The target is an FHA domain protein from Actinomycetaceae.

Target sequence: MPVVRLVFDDGVSRDLSGTLVVGRNPSVDPAHRGAELMPIADRQKSVSKTHAALTATPQGLLVEDLRSTNGTVVISADGNPVPVAPGFPIWATDGASVLFGGRRVKVVIR

Starting minibinder sequence: MLSRREIRRIIRRLKRRLKREARRQHRRFEREVMRVLRNPKDPEERRRERRKIARKMNKFQARMWRRFIRLQRLERRYQ

The two are predicted to dock like this:
Amino acid sequence: MPVVRLVFDDGVSRDLSGTLVVGRNPSVDPAHRGAELMPIADRQKSVSKTHAALTATPQGLLVEDLRSTNGTVVISADGNPVPVAPGFPIWATDGASVLFGGRRVKVVIR
Amino acid sequence: MLSRREIRRIIRRLKRRLKREARRQHRRFEREVMRVLRNPKDPEERRRERRKIARKMNKFQARMWRRFIRLQRLERRYQ
């Protein structure tokens, strides 16, 4: 299993081995009951309470939009943006960025 | 002649089928990645192979995303 590291736009980084639910004040999502909940500072009021689920997989970071207000976007290392539709998860591979509201995380896979 | 409700049901079924197709192909990508990782060669060769798989994955999911969004737009027209 490759190591998936998340590097947030505030300089915080972490390794991920399971599922992380991010948001301004996230709560348990029924589809991701074992997920770690990670509150994200939202000074611009652009991040939903329960915004997105991020799951480490062998081929990258699986990104699921949890019906956020401002959406979730995966930008590949090549710069190609793919908006993440609710109900249609998108993989972010090494070097990609995930935007959720005004916040951003870079995906590093080793 | 199909009703609006029947057309919406068909579109939802097509969306589910598209999701299943995408999941099947991503499981194949997963196996491909795991094969590269379990059979290590020169570290540079392994990185090159993983990048090739990632490029294929990105192209594939962009195509599937466009198909999904098209169905979603069509579904809205029949609400």
């Amino acid at each position: 299993m490759p190591v998936v590291r998340l590097v947030f736009d505030d300089g915080v980084s972490r390794d991920l081995s399971g599922t992380l639910v991010v948001g301004r004040n996230p709560s348990v999502d029924p589809a991701h009951r074992g997920a770690e909940l990670m509150p994200i500072a939202d000074r611009q009021k652009s991040v939903s309470k329960t915004h997105a689920a991020l799951t480490a997989t062998p081929q990258g970071l699986l990104v699921e939009d949890l019906r956020s207000t401002n959406g979730t976007v995966v930008i590949s290392a090549d710069g190609n943006p793919v908006p993440v539709a609710p109900g249609f998860p998108i993989w972010a591979t090494d070097g990609a960025s995930v935007l959720f509201g005004g916040r951003r995380v870079k995906v590093v896979i080793r | 002649m199909l009703s609006r409700r029947e057309i919406r049901r068909i579109i939802r079924r097509l969306k589910r089928r598209l999701k299943r197709e995408a999941r099947r192909q991503h499981r194949r990508f997963e196996r491909e990645v795991m094969r590269v990782l379990r059979n290590p060669k020169d570290p540079e060769e392994r990185r090159r192979e993983r990048r090739k798989i990632a490029r294929k994955m990105n192209k594939f999911q962009a195509r599937m995303w466009r198909r999904f969004i098209r169905l979603q737009r069509l579904e809205r027209r029949y609400q």

None of these binders has been made or tested, so all structures and binding effects are computed predictions.

Round 1. With Met34Gln, does the binder become less sticky toward the target?

Prediction: Yes, less sticky. Met34, in the binder's first helix, rests against the target's Pro58, whereas glutamine only grazes it. The binder's Lys19 also loses its packing against target Gly87. A polar amide is probably a poorer partner than methionine for the nonpolar proline ring. The starting design remains the best so far.

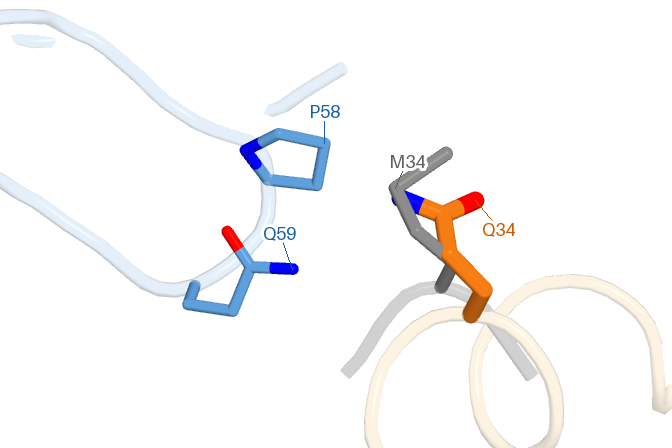
Met34Gln beside target Pro58 and Gln59, with the old binder laid onto the new pose, the old side chain gray, the new one orange and target residues blue. Throughout, dashed lines are the polar contacts of just the one model drawn; the text goes by what most predictions agree on, which may be fewer bonds.

Round 2. What would you expect from Glu30Ser + Val33Leu?

Prediction: Expect much weaker binding. Both original residues sit in the first helix and lie against the target's Pro58 and Gln59 loop, and the variant cannot be placed reliably on the target. Shortening one side chain while enlarging its neighbor may spoil the fit, though neither replacement can be blamed separately. Both are dropped.

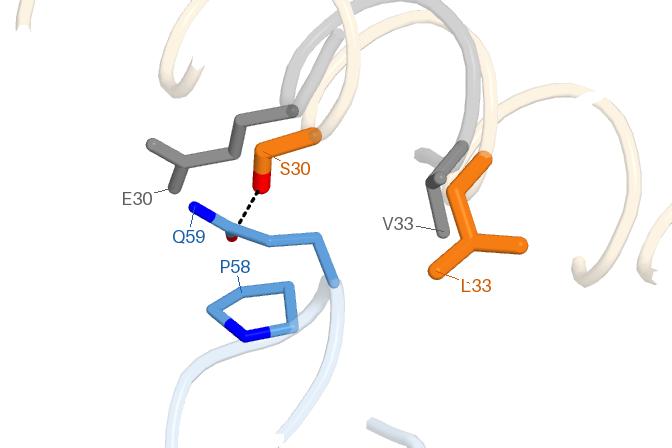
Glu30Ser + Val33Leu near target Pro58 and Gln59.

Round 3. Determine whether binding rises after Arg50Lys + Asn58Gly.

Prediction: No, it falls sharply, and the binding geometry becomes uncertain. In the binder's second helix, Arg50 only brushes the target's Pro2, Ile109 and Arg110, while Asn58 hydrogen-bonds to target Thr93. Lysine keeps the charge, but glycine has no side chain for that bond and tends to loosen helices. Glycine is the likelier culprit, although the pair does not prove it. Neither is kept.

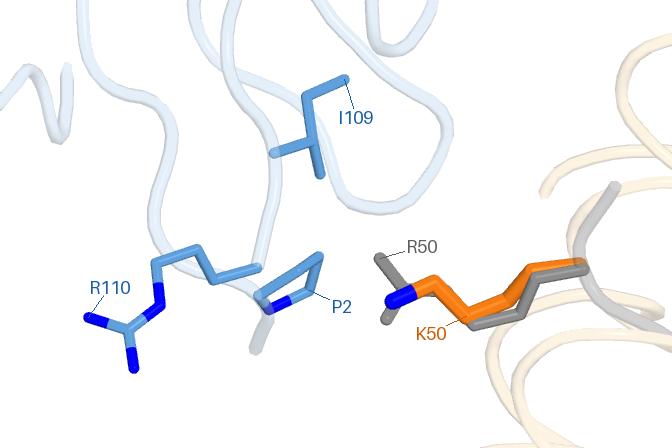
Arg50Lys near target Pro2, Ile109 and Arg110.

Round 4. How would Glu30Asp + Phe68Gln change the binder's engagement with the target?

Prediction: It greatly weakens engagement, leaving no dependable pose. Aspartate shortens the binder side chain that lies against target Pro58 and Gln59. Glutamine removes a ring in the second helix that meets target Ala85 and Phe88. Two separate patches change together, and either could matter. The starting design stands.

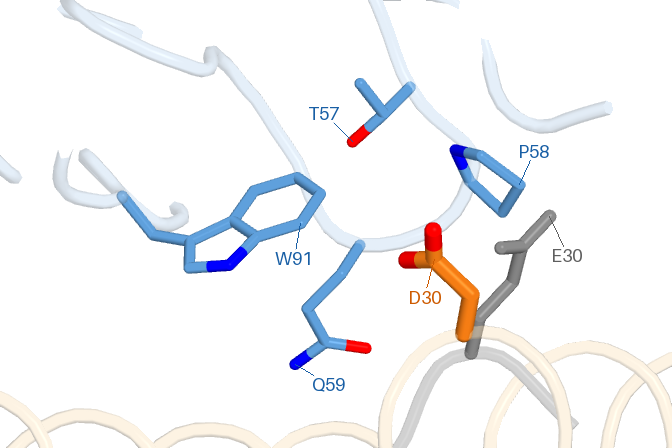
Glu30Asp near target Thr57, Pro58, Gln59 and Trp91.

Round 5. Is the Glu30Leu + Gln61Ile variant less sticky toward the target?

Prediction: Yes, far less, with no trustworthy placement. Gln61, in the binder's second helix, lies against the target's Ile90 and Trp91 and hydrogen-bonds to the Trp91 backbone. Isoleucine cannot make that bond, and leucine puts a branched hydrocarbon beside target Pro58 and Gln59. Their separate effects are unknown, and both are discarded.

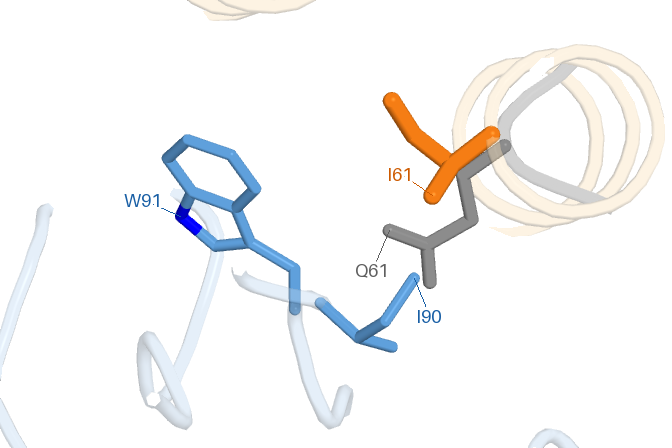
Gln61Ile near target Ile90 and Trp91, with the variant laid onto the earlier design's pose.

Round 6. What would you expect if Val33Ile + Gln72Ser were applied to the binder?

Prediction: Expect weaker binding, likely. Isoleucine keeps valine's contact with target Gln59 but loses Pro58. In the second helix, serine gives up Gln72's faint touch on target Ala85, and the binder's Lys19 no longer rests against target Gly87. The extra bulk at position 33 may fit poorly, but the serine could also contribute. Neither is carried forward.

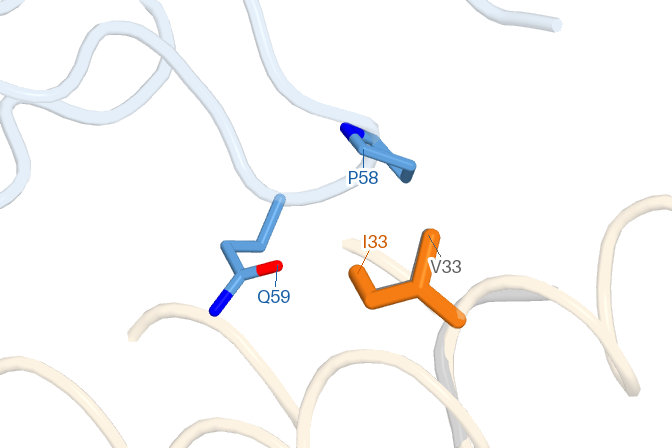
Val33Ile beside target Pro58 and Gln59.

Round 7. Determine whether Ala54Pro raises binding.

Prediction: No, binding falls steeply, and the complex has no reliable arrangement. Ala54 sets its small methyl group against the target's Thr93. Proline lacks the backbone NH that a helix needs and adds a rigid ring, so it probably distorts the binder's second helix at a close contact. Alanine stays.

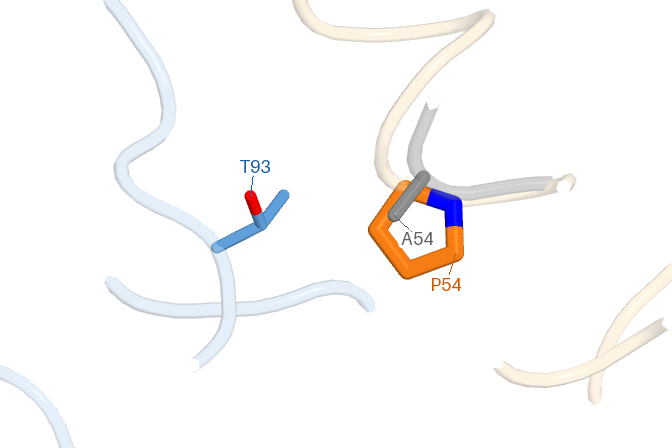
Ala54Pro near target Thr93, with the variant laid onto the earlier design's pose.

Round 8. How would Lys19Leu change engagement with the target?

Prediction: It strengthens engagement. Lys19, in the binder's first helix, touches the target's Gly87 and Phe88 and hydrogen-bonds to the Gly87 backbone. Leucine contacts only Phe88, and the binder's Ala22 slips away from that ring. The gain despite these losses suggests that a nonpolar partner for Phe88 is worth more than an exposed hydrogen bond. This variant becomes the best design so far.

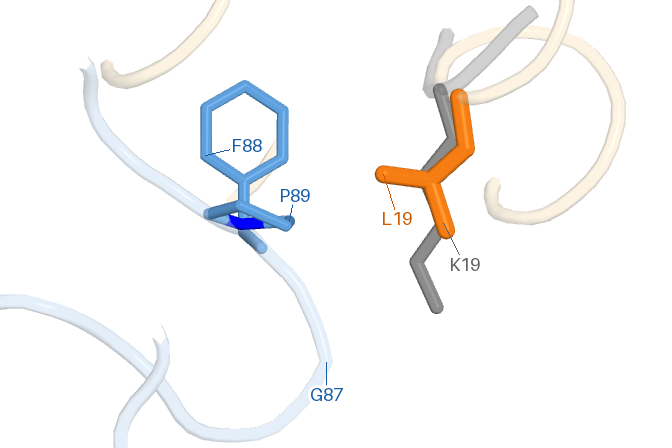
Lys19Leu beside target Gly87, Phe88 and Pro89.

Round 9. Does Leu37Arg make the binder less sticky?

Prediction: Yes, much less sticky than the Lys19Leu design. Leu37, in the first helix, leans on the target's Pro2, and with arginine the binder finds no convincing position. A long, charged side chain seems ill suited to this small nonpolar contact. Leucine is retained.

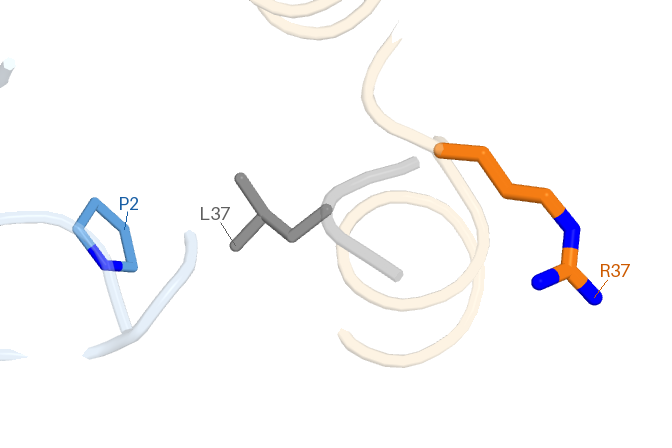
Leu37Arg near target Pro2, with the variant laid onto the earlier design's pose.

Round 10. What would you expect from Phe68Val?

Prediction: Expect much weaker binding. Valine still touches target Phe88 but no longer reaches Ala85. The binder's Met64 also leaves Phe88, and its Trp65 loses a hydrogen bond to the backbone of target Pro83. A new contact between binder Lys15 and Phe88 does not appear to compensate. Position 68 probably needs a broad ring to cover this loop, and valine is not adopted.

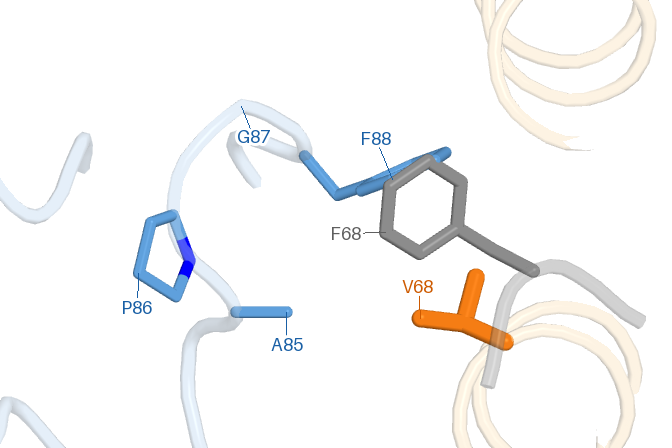
Phe68Val beside target Ala85, Pro86, Gly87 and Phe88.

Round 11. Determine whether binding rises after Glu30Asp alone.

Prediction: No, it falls. Aspartate keeps the charge and the contact with target Pro58, but the backbone of the binder's His26 loses its hydrogen bond to target Gln59. The shorter side chain may seat the helix differently. The milder decline than in round 4 suggests that Phe68Gln contributed there, although the parent designs differ. Glutamate stays.

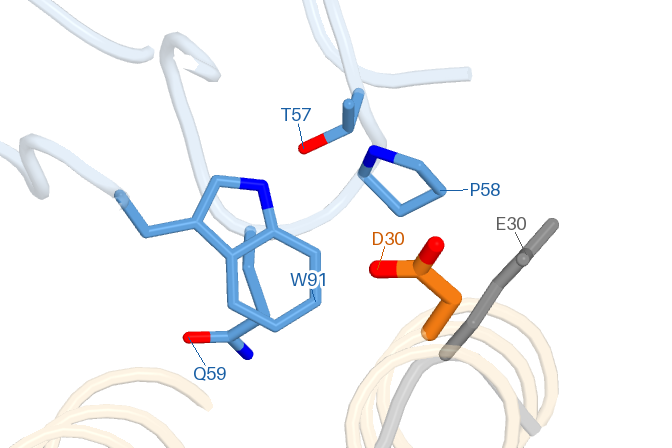
Glu30Asp beside target Thr57, Pro58, Gln59 and Trp91.

Round 12. How would His26Asp change the binder's engagement?

Prediction: It weakens engagement. His26, in the first helix, rests on target Trp91 and bonds through its backbone to target Gln59. Aspartate keeps both interactions and adds a hydrogen bond to Trp91, so the contacts alone do not explain the decline. Stripping water from a carboxylate beside the large aromatic ring may cost more than the bond returns. The replacement is dropped.

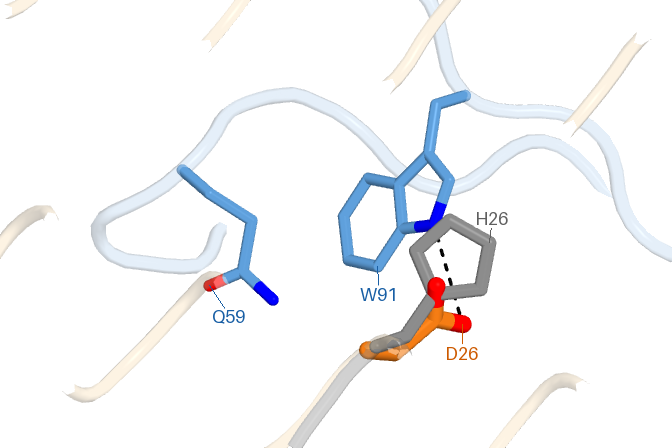
His26Asp beside target Gln59 and Trp91.

Round 13. With Glu30Phe, does the binder become less sticky?

Prediction: Yes, far less sticky. The binder's glutamate lies against target Pro58, and with phenylalanine no credible pose emerges. Aromatic rings often pair well with proline, but this one may be too bulky for the site or may lack a needed charge. Glu30 is kept.

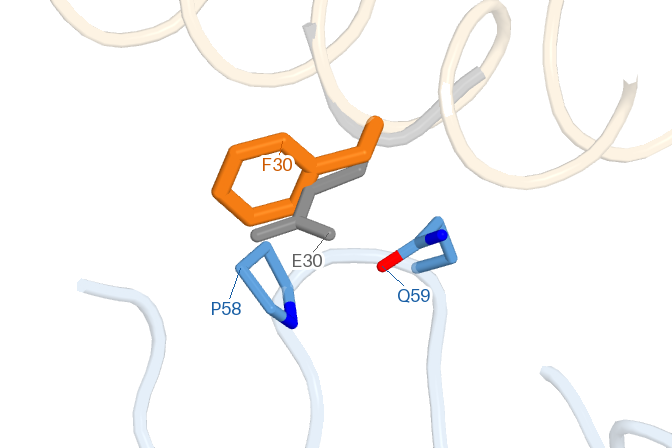
Glu30Phe near target Pro58 and Gln59.

Round 14. What would you expect if Glu30Gln were applied?

Prediction: Expect much weaker binding, with the binder's placement in doubt. Glutamine has nearly the shape of the glutamate that meets target Pro58, but it is neutral. Together with the milder loss for aspartate, this suggests that charge matters most and length also counts. The contacts do not show why, since the glutamate has no evident salt bridge to the target. The best design so far is unchanged.

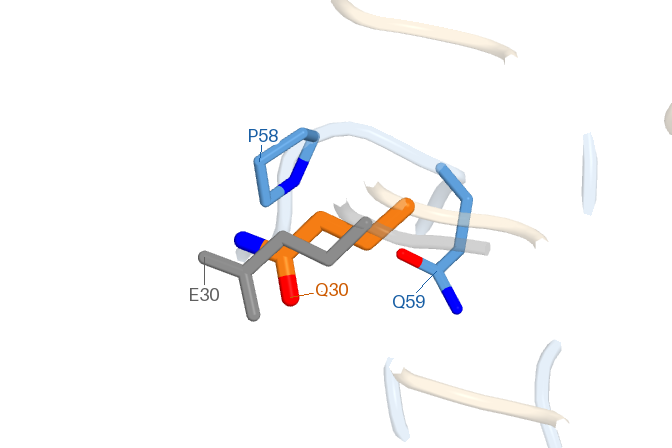
Glu30Gln near target Pro58 and Gln59.

Round 15. Determine whether Leu37Val increases binding.

Prediction: No, it drops sharply, and the docking becomes unreliable. Valine is nonpolar like leucine but shorter and less comfortable in a helix, so it may fail to reach target Pro2. Taken with the arginine result, this suggests that binder position 37 needs both leucine's reach and its nonpolar character. Leucine stays.

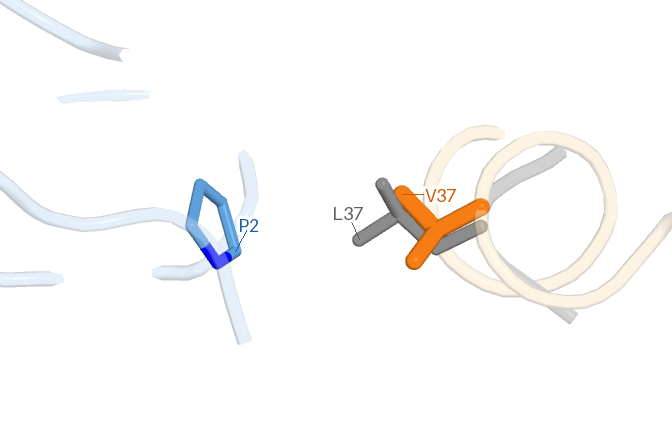
Leu37Val near target Pro2, with the variant laid onto the earlier design's pose.

Round 16. How would Ala22Lys change engagement with the target?

Prediction: It strengthens engagement. In the best design so far, Ala22 of the first helix makes no lasting target contact. Lysine lays its chain against target Phe88 and hydrogen-bonds to the backbone of target Pro89, while binder His26 gains another hydrogen bond to target Gln59.

The second helix gives some ground: Met64 leaves target Phe88, Trp65 loses its bond to target Pro83, and Phe68 leaves target Ala85. Lysine's long nonpolar stem and polar tip apparently outweigh these losses. Lys19Leu + Ala22Lys is now the best design so far.

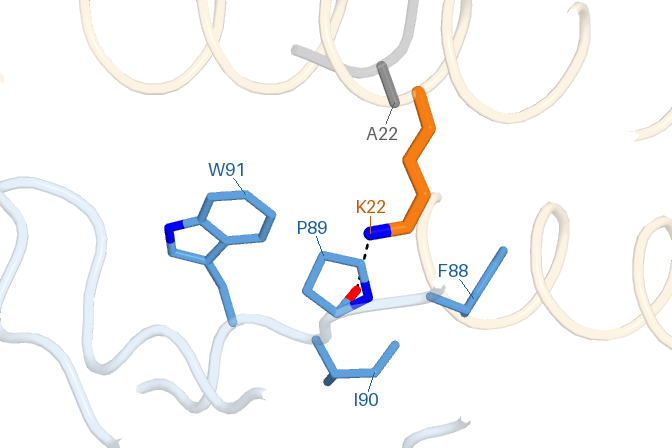
Ala22Lys beside target Phe88, Pro89, Ile90 and Trp91.

Round 17. Is the binder less sticky with Ala54Arg?

Prediction: Yes, much less so than the Lys19Leu + Ala22Lys design, and it has no well-defined pose. Unlike proline, arginine is at home in a helix, so the likely trouble is crowding where the binder's alanine meets target Thr93. Both results are consistent with a need for a small, helix-friendly residue. Ala54 remains.

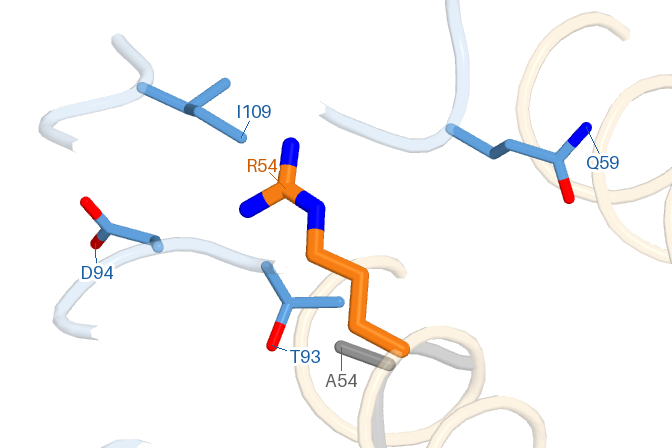
Ala54Arg near target Gln59, Thr93, Asp94 and Ile109, with the variant laid onto the earlier design's pose.

Round 18. What would you expect from Gln61Val?

Prediction: Expect far weaker binding, with no secure placement. Valine is too short to mimic glutamine's fit against target Ile90 and Trp91, and its side chain cannot hydrogen-bond to the Trp91 backbone. This strand probably wants a polar partner with reach, which also fits the isoleucine variant of round 5. The binder keeps Gln61.

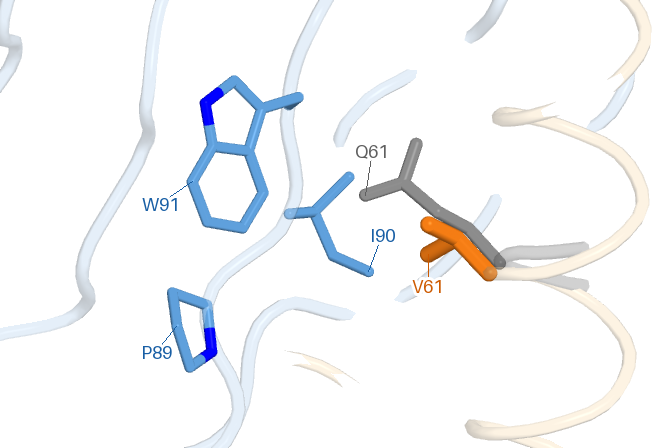
Gln61Val near target Pro89, Ile90 and Trp91, with the variant laid onto the earlier design's pose.

Round 19. Determine whether binding rises after His26Met + Phe68Tyr.

Prediction: Yes, it rises. Methionine gives up histidine's side-chain hydrogen bond to target Gln59 but keeps the backbone one and still lies on target Trp91. Tyrosine preserves the aromatic contact with target Phe88, and binder Glu30 regains its contact with Gln59. A flexible nonpolar chain may suit the tryptophan, and tyrosine retains the ring that valine and glutamine lacked, but neither replacement can be credited alone. Both are kept.

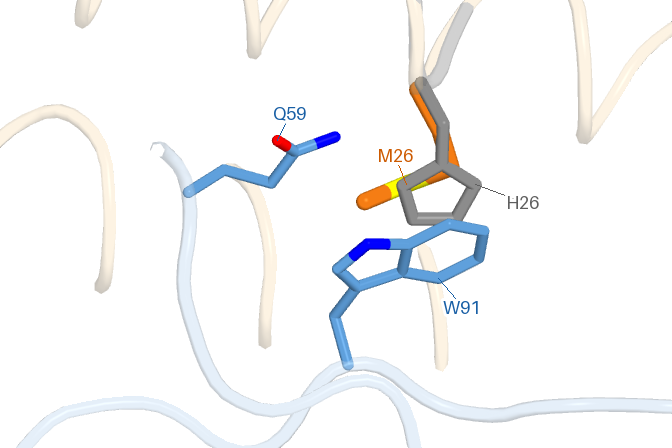
His26Met beside target Gln59 and Trp91.

The best design overall carries Lys19Leu + Ala22Lys + His26Met + Phe68Tyr. It is predicted to bind far better than the starting design, with a confidently modelled interface.

Final sequence: MLSRREIRRIIRRLKRRLLREKRRQMRRFEREVMRVLRNPKDPEERRRERRKIARKMNKFQARMWRRYIRLQRLERRYQ

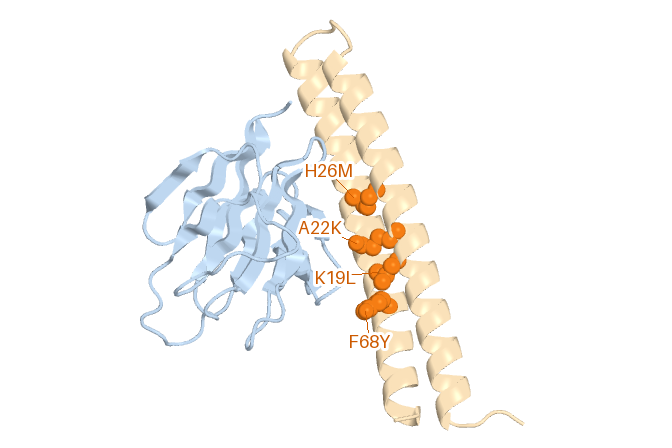
The whole final complex, with the target pale blue, the binder pale orange and the side chains that differ from the start as orange spheres.

The predictions favor a binder that surrounds the target's Phe88 with nonpolar surface: leucine at binder position 19, the stem of lysine at 22 and an aromatic ring at 68. Binder Trp65 joins them and also covers target Val82, Pro83 and Ala85. Beside target Trp91, the favored design has methionines at 26 and 57. Its hydrogen bonds run from binder Lys22 and Gln61 to the backbones of target Pro89 and Trp91, from binder Asn58 to target Thr93, and from the backbone of binder Met26 to target Gln59.

Around the target's Pro58 and Gln59, the predictions favor keeping the binder's Glu30, Val33 and Met34, with Leu37 against target Pro2 and a small Ala54 against target Thr93. The support for Val33 and Asn58 is less direct, because each was changed only as part of a pair. At the binder's positions, the predictions argue against neutralizing or shortening 30, placing aspartate at 26 or glutamine at 34, shortening or charging 37, putting proline or bulk at 54, removing the amide at 61 and losing the ring at 68. An extra hydrogen bond is no guarantee of better predicted binding, and how well each side chain suits its patch of the target appears to matter more.